Side-chain swaps in a minibinder against an SCR-like protein

The target is an SCR-like protein from Trifolieae, possibly a single domain of it.

Target sequence: MQKDDLINFCHQNMTLSGQCHESPSSKLHMDQSTFPLVTCFDVFNAKYGASAMTQKCTCQNLPQNKHICSCCINCVYTDGKSRC

Starting binder sequence: PSFVERLRMSVDETLEYLNISEEKAKKIREDFLKVIDEFDKGKISLDELAKKLGKVASKYSSAAEDFLSSDFVEKNNPDKILVILKILLAQLQ

The two are predicted to dock like this:
């Protein structure tokens, strides 16, 4: 039973162009035009890597064709101020 | 397909799905493919490839620039760069 008691998780946000892309697995066969695009989880994994243990991602569309990704990641990659 | 072929395919596939004019897409494609060609010819390293792809994206999008504002945590590898390329291109819409 391994716990992550040495790792604290903190909120981290990124603002990105375009709309949120959170595709349920049931839609994998219906619209191939959306498959090249990435989710908030993918964005955070690309930026911070597996060591960040990205989880609990949410996406919110903003005005002007933008969206904000909010995920919980290892606090060492954040300012440490907003605990999950 | 080879890593370089996958990069070129990703540029074309992603640009096709973006909400941008054909004229803008053509300019973006040309800029990205030029950097990929430099890598294919051995003129730049894998890390330089990632940086130059980001630089191209920054010409078209402040969000791409913000995504790249700090160094990535983990060392670059081909699979990571393929995902980064899609993220950068997606910012150009």
């Amino acid at each position: 039973m391994q716990k992550d008691d040495l790792i604290n998780f903190c909120h981290q946000n990124m603002t990105l162009s375009g709309q949120c892309h959170e595709s349920p697995s049931s839609k994998l066969h219906m619209d191939q035009s959306t498959f090249p695009l990435v989710t908030c989880f993918d964005v955070f994994n690309a930026k911070y890597g597996a060591s960040a243990m990205t989880q609990k991602c949410t996406c919110q569309n903003l005005p002007q064709n933008k969206h904000i990704c909010s995920c919980c990641i290892n606090c060492v990659y954040t300012d440490g101020k907003s605990r999950c | 397909p080879s890593f370089v072929e996958r990069l070129r395919m990703s540029v074309d596939e992603t640009l096709e799905y973006l909400n941008i004019s054909e004229e803008k897409a053509k300019k973006i494609r040309e800029d990205f493919l030029k950097v990929i060609d430099e890598f294919d010819k051995g003129k730049i390293s894998l890390d330089e490839l990632a940086k130059k792809l980001g630089k191209v994206a920054s010409k078209y999008s402040s969000a791409a620039e913000d995504f790249l504002s700090s160094d990535f945590v983990e060392k670059n590898n081909p699979d990571k760069i393929l995902v980064i390329l899609k993220i950068l291109l997606a910012q150009l819409q």

All structures and outcomes below are model predictions, and none has been tested experimentally.

Variant 1. Can the binder swaps Y17W in helix 1 and F67L in helix 4 be regarded as beneficial for engaging the target? Result: No, they are predicted to be highly detrimental. W17 moves from target P36 to F35 and L37. L67 keeps target M14 and reaches L16, but loses the phenylalanine's contacts with V43 and K47, including a backbone hydrogen bond. Leucine may be too small to span the target's strand and helix, though W17 could share the blame. The starting design remains the current lead.

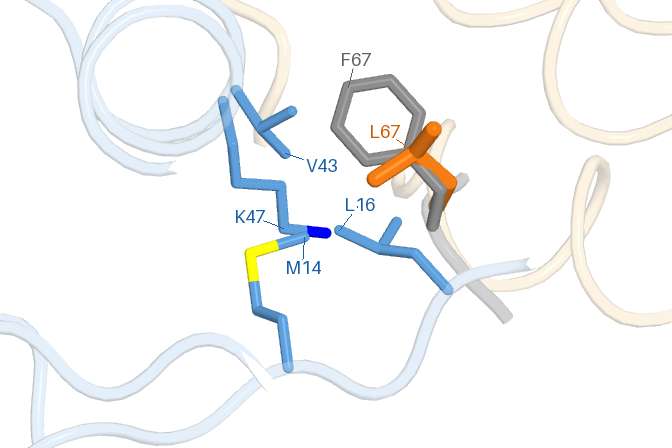
F67L beside target M14, L16, V43 and K47, with the old side chain gray, the new one orange and the target blue. The close-ups each come from a single predicted structure, whose polar contacts are dashed; a bond that most other predictions lack is treated as absent in the text.

Variant 2. Is the binder likely to gain or lose affinity with V83T and A90L, both in helix 5? Result: It is predicted to gain. T83, like the valine, only brushes target A46. A90 hardly reached target S17, whereas L90 rests against V38. Binder T14, Y17 and K86 also pick up target F35, with Y17 leaving P36. Better burial of this hydrophobic loop is a plausible cause, although the swaps are not separated. Both enter the current lead.

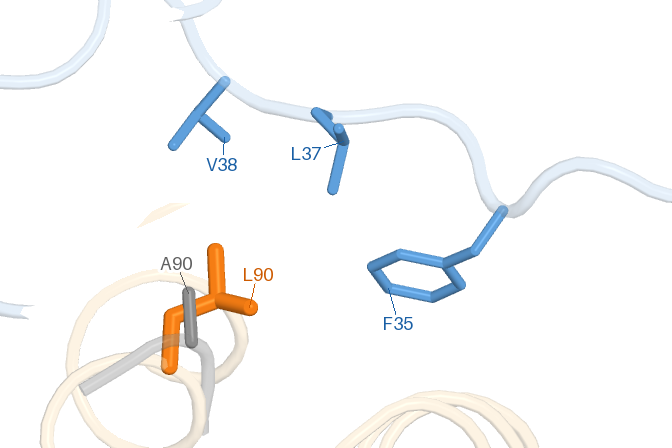
A90L with target F35, L37 and V38.

Variant 3. Does the binder do worse than the current lead after F67K and V73F, the latter in the loop following helix 4? Result: Yes, it is predicted to bind far worse, and no reliable complex emerges. Lysine puts a positive charge where a ring lay against target M14, V43 and K47. Phenylalanine adds bulk where valine met target Y48 and Y77. Either could disrupt the fit, and neither is kept.

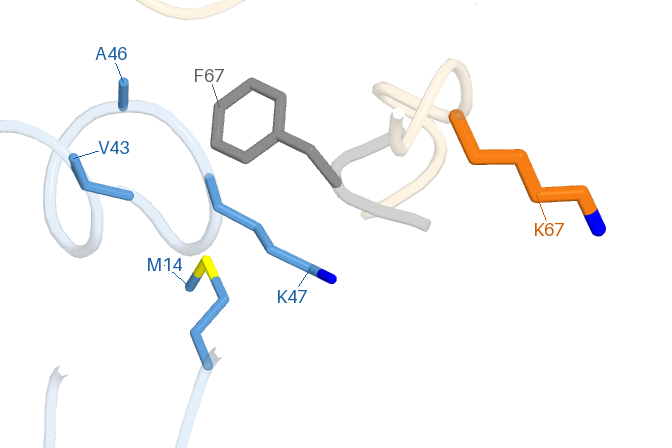
F67K laid onto the earlier design's pose, with target M14, V43, A46 and K47.

Variant 4. Are the binder loop swaps F72Q and E74D beneficial? Result: No, they are predicted to be inconsequential. Q72 only grazes target K47, which F72 lay against. The shorter D74 gives up contact with target G49 and A50, including a hydrogen bond, and binder V73 loses target Y77. These contacts appear to contribute little. The current lead stands.

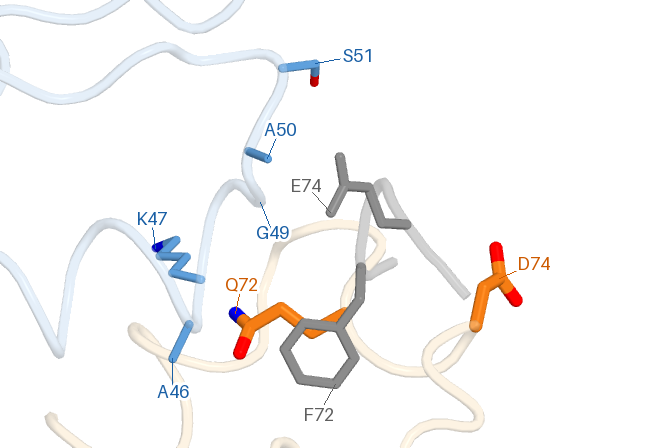
F72Q and E74D with target A46, K47, G49, A50 and S51.

Variant 5. Should affinity rise or fall with E13S in helix 1 and Q91M in helix 5? Result: It is expected to fall sharply, and the binder cannot be placed with confidence. E13 only skimmed target F35, but Q91 lay against target L16 and made two hydrogen bonds with S17. Methionine lacks the amide that supplied one of them, making it the likelier culprit. Both swaps are dropped.

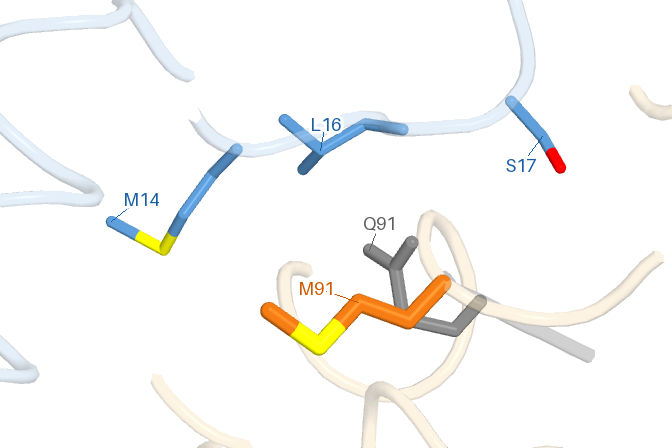
Q91M with target M14, L16 and S17.

Variant 6. Is binding weaker than the current lead's after Y17F and, in helix 4, D66F? Result: Yes, it is predicted to be much weaker. F17 keeps target F35 but loses L37. F66 retains the backbone hydrogen bond to target K47 without adding any packing, and its neighbor F67 loses its own bond to K47. These modest changes do not fully explain so large a drop. Neither swap is kept.

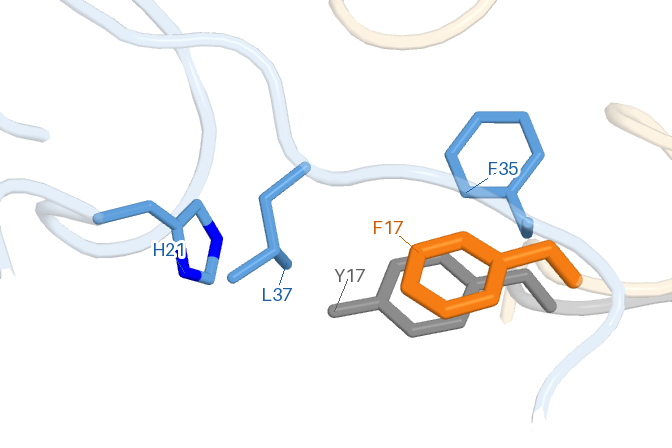
Y17F with target H21, F35 and L37.

Variant 7. Do F67I and, in helix 5, K86F help the binder engage the target? Result: No, they are predicted to be very harmful, leaving no dependable binding pose. Branched isoleucine probably cannot copy the flat ring at 67. K86 lay along target F35 and V38 and donated a hydrogen bond to the backbone of P36, which a phenylalanine side chain cannot do. The current lead is unchanged.

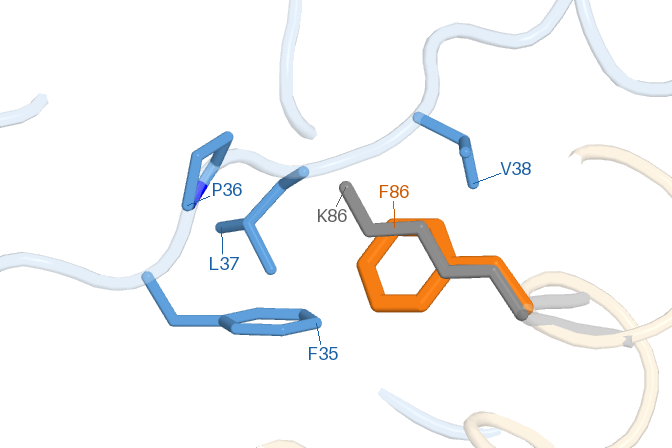
K86F laid onto the earlier design's pose, with target F35, P36, L37 and V38.

Variant 8. Is the F67Y, Q91R variant likely to gain or lose affinity? Result: It is predicted to lose a great deal, with no convincing complex. Tyrosine preserves the ring that met target M14, V43 and K47, while arginine replaces the neutral amide at target S17 with a longer, charged group. As this is another setback involving Q91, suspicion leans toward arginine. The pair is discarded.

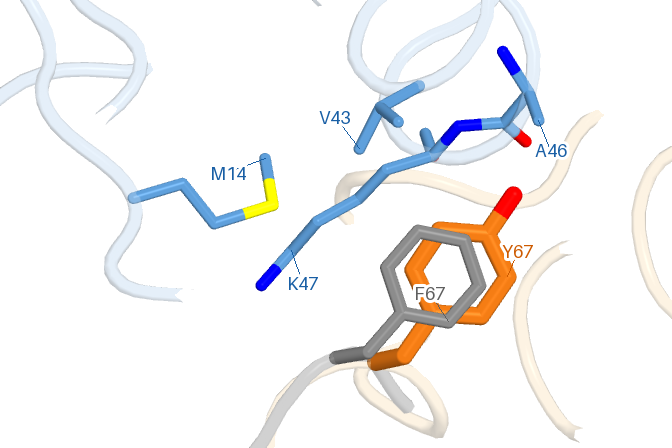
F67Y laid onto the earlier design's pose, with target M14, V43, A46 and K47.

Variant 9. Is this a poorer binder than the current lead after E13I and L90I? Result: Yes, it is predicted to bind worse. I90 still meets target V38, and I13 reaches P36. Binder R6 gains a salt bridge with target D31, K86 a hydrogen bond to target Q32, and Y17 a contact with target P36. However, binder T14 and Y17 both leave target F35, and D66 loses its bond to target K47. The new contacts apparently fail to compensate, and the swaps are set aside.

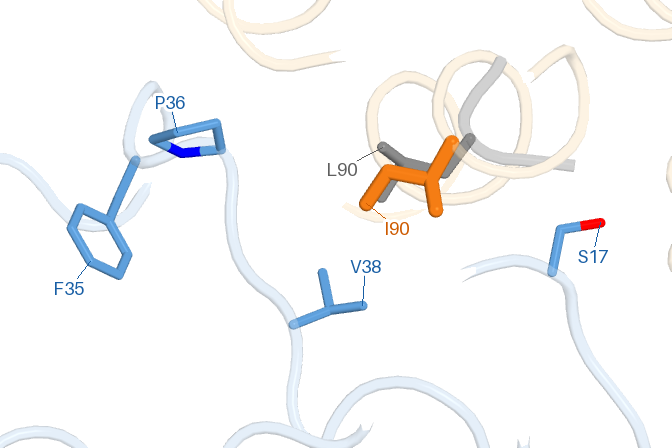
L90I with target S17, F35, P36 and V38.

Variant 10. Can Y17R and F67E be counted as beneficial? Result: No, they are predicted to be severely detrimental, and no trustworthy pose is found. Charges replace two rings, one against target F35 and L37, the other against target M14, V43 and K47. Glutamate might pair with K47, but burying charge on these largely nonpolar surfaces probably costs more. Neither is retained.

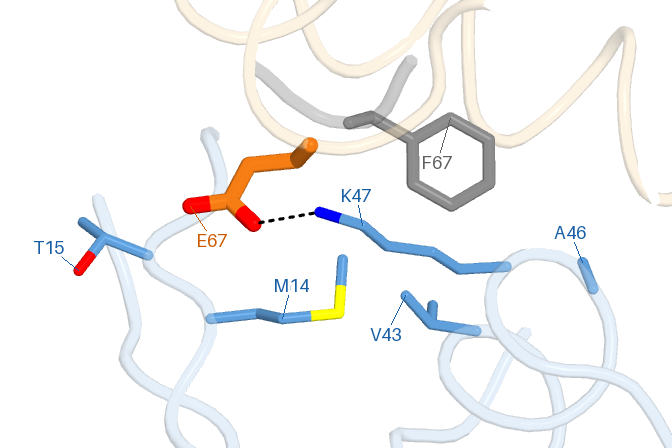
F67E with target M14, T15, V43, A46 and K47.

Variant 11. Which way should affinity move with T14M in helix 1 and I87L in helix 5? Result: It is expected to drop steeply, and the binder's position becomes uncertain. T14 sat against target F35, and I87 against target V38 and V43. Methionine is longer than threonine and leucine branches differently from isoleucine, so one or both sites may demand a particular shape. The current lead stays.

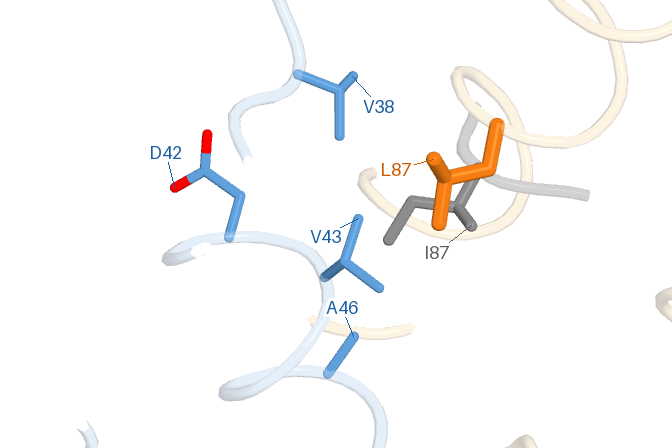
I87L with target V38, D42, V43 and A46.

Variant 12. Does the binder fare worse than the current lead with F67Y and E74H? Result: No, it is predicted to bind better. Y67 keeps the phenylalanine's contacts and adds hydrogen bonds to the backbone of target V43 and K47. H74 trades target G49 and A50 for hydrogen bonds to S51, Y77 and the backbone of Y48. Either swap may contribute. Tyrosine evidently can fit here, which points further to Q91R as the problem in variant 8. This becomes the current lead.

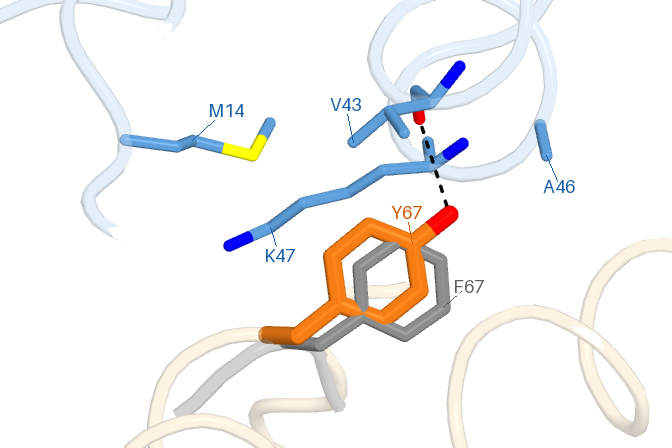
F67Y with target M14, V43, A46 and K47.

Variant 13. Are Y67F and I87V beneficial for engagement? Result: No, they are predicted to be strongly detrimental. F67 keeps its packing but forfeits the hydroxyl's hydrogen bonds. The shorter V87 scarcely reaches target V38 and V43, and binder Q93 loses target S17 and N65. Since earlier leads managed with phenylalanine, looser packing at 87 probably adds to the loss. Y67 and I87 stay.

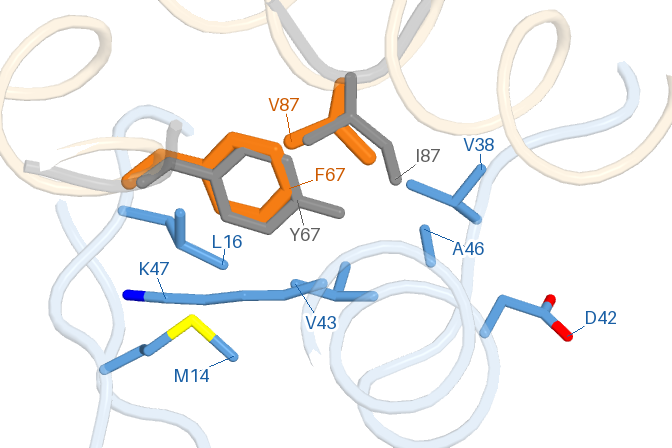
Y67F and I87V with target M14, L16, V38, D42, V43, A46 and K47.

Variant 14. Is affinity likely to be gained or lost with H74Y and, in helix 5, I84V? Result: Likely neither, as predicted affinity holds. Y74 gives up the histidine's hydrogen bonds and only brushes target A46 and K47. V84, like isoleucine, hardly meets target A46. The bonds from 74 thus seem dispensable, hinting that Y67 mattered more in variant 12. The current lead is retained.

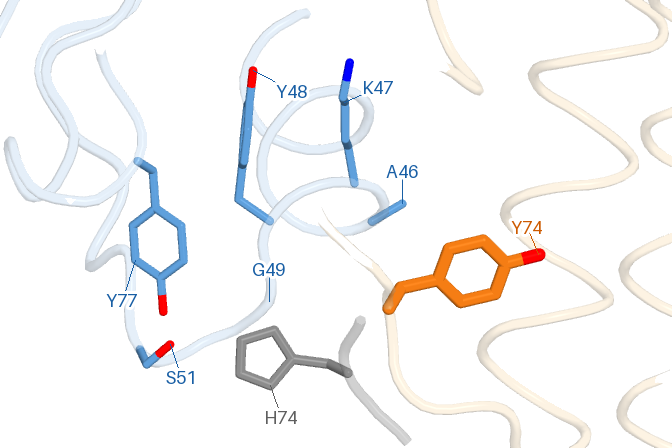
H74Y with target A46, K47, Y48, G49, S51 and Y77.

Variant 15. Is binding poorer than the current lead's after A63D in helix 4 and K86M? Result: Yes, it is predicted to be poorer. Where alanine only grazed the target's strand, D63 meets target L16, hydrogen-bonds to S17 and forms a salt bridge with target K66. M86 keeps target F35 and V38 but cannot bond to P36. That loss, or the cost of stripping water from aspartate, may outweigh the gains. Neither swap carries forward.

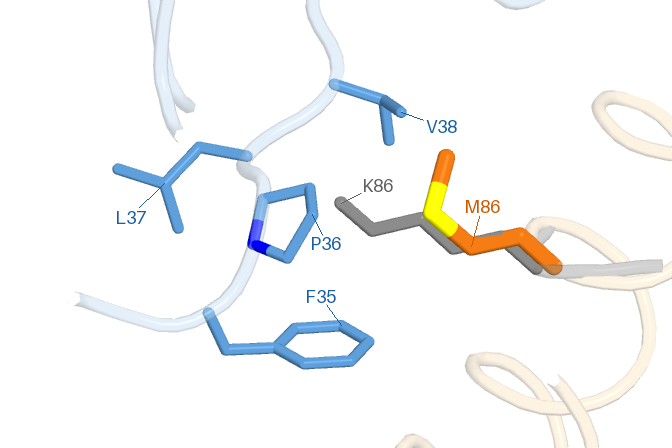
K86M with target F35, P36, L37 and V38.

Variant 16. Do H74D and L90A benefit the binder? Result: No, they are predicted to do substantial harm. D74 loses the histidine's hydrogen bonds. A90 settles against target F35, whereas leucine lightly spanned S17, F35 and V38. Binder F72 and V73 gain contacts, but K86 loses its bond to target P36 and Q93 leaves target S17. Aspartate at 74 was tolerated in variant 4, so shrinking residue 90 is the likelier cause. Both are rejected.

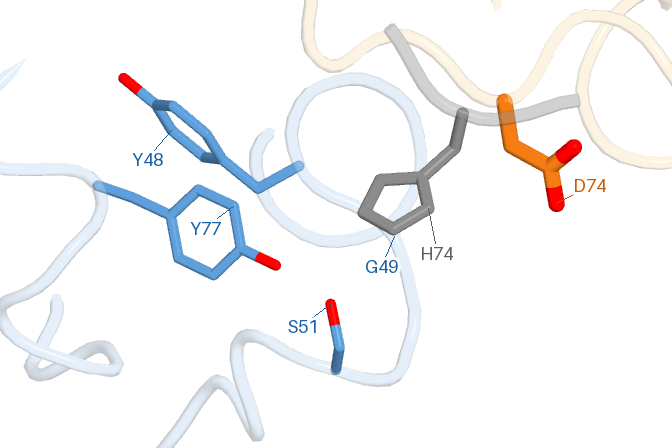
H74D with target Y48, G49, S51 and Y77.

Variant 17. Would D66Y and K86L raise or lower affinity? Result: They are predicted to lower it greatly, and no credible complex forms. Tyrosine adds bulk where D66 only skimmed target K47. Leucine, like the other replacements for K86, cannot donate a side-chain hydrogen bond to target P36. Either may be responsible, and the current lead remains.

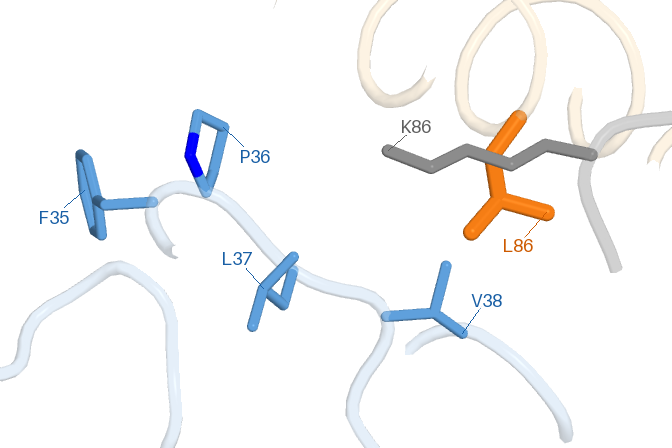
K86L with target F35, P36, L37 and V38.

The best design overall is variant 12, carrying F67Y, E74H, V83T and A90L. It has a confidently modelled interface and is predicted to bind far better than the start.

Final binder sequence: PSFVERLRMSVDETLEYLNISEEKAKKIREDFLKVIDEFDKGKISLDELAKKLGKVASKYSSAAEDYLSSDFVHKNNPDKILTILKILLLQLQ

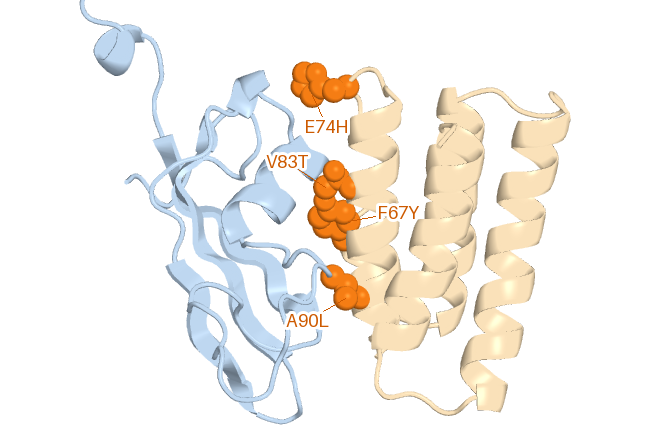
The whole final complex, with the target pale blue, the binder pale orange and the side chains that differ from the start as orange spheres.

What does this target want from a binder? Because swaps came in pairs, each preference is an inference. The predictions favor an aromatic ring at binder position 67 against target M14, V43 and K47, preferably tyrosine, which also bonds to the helix backbone. They favor isoleucine at 87 against target V38 and V43, and glutamine at 91 for hydrogen bonding to target S17. Around the target's F35 to V38 loop, they favor T14, Y17, L90 and K86, the last combining a nonpolar stem with a hydrogen-bonding tip. Binder positions 72, 74 and 84 appear more forgiving.

The predictions argue against charged or aliphatic residues at 67, aromatic ones at 66, nonpolar replacements for K86, and reshaping 87, 90 or 91. Added salt bridges did not bring a predicted gain when established contacts were lost alongside them.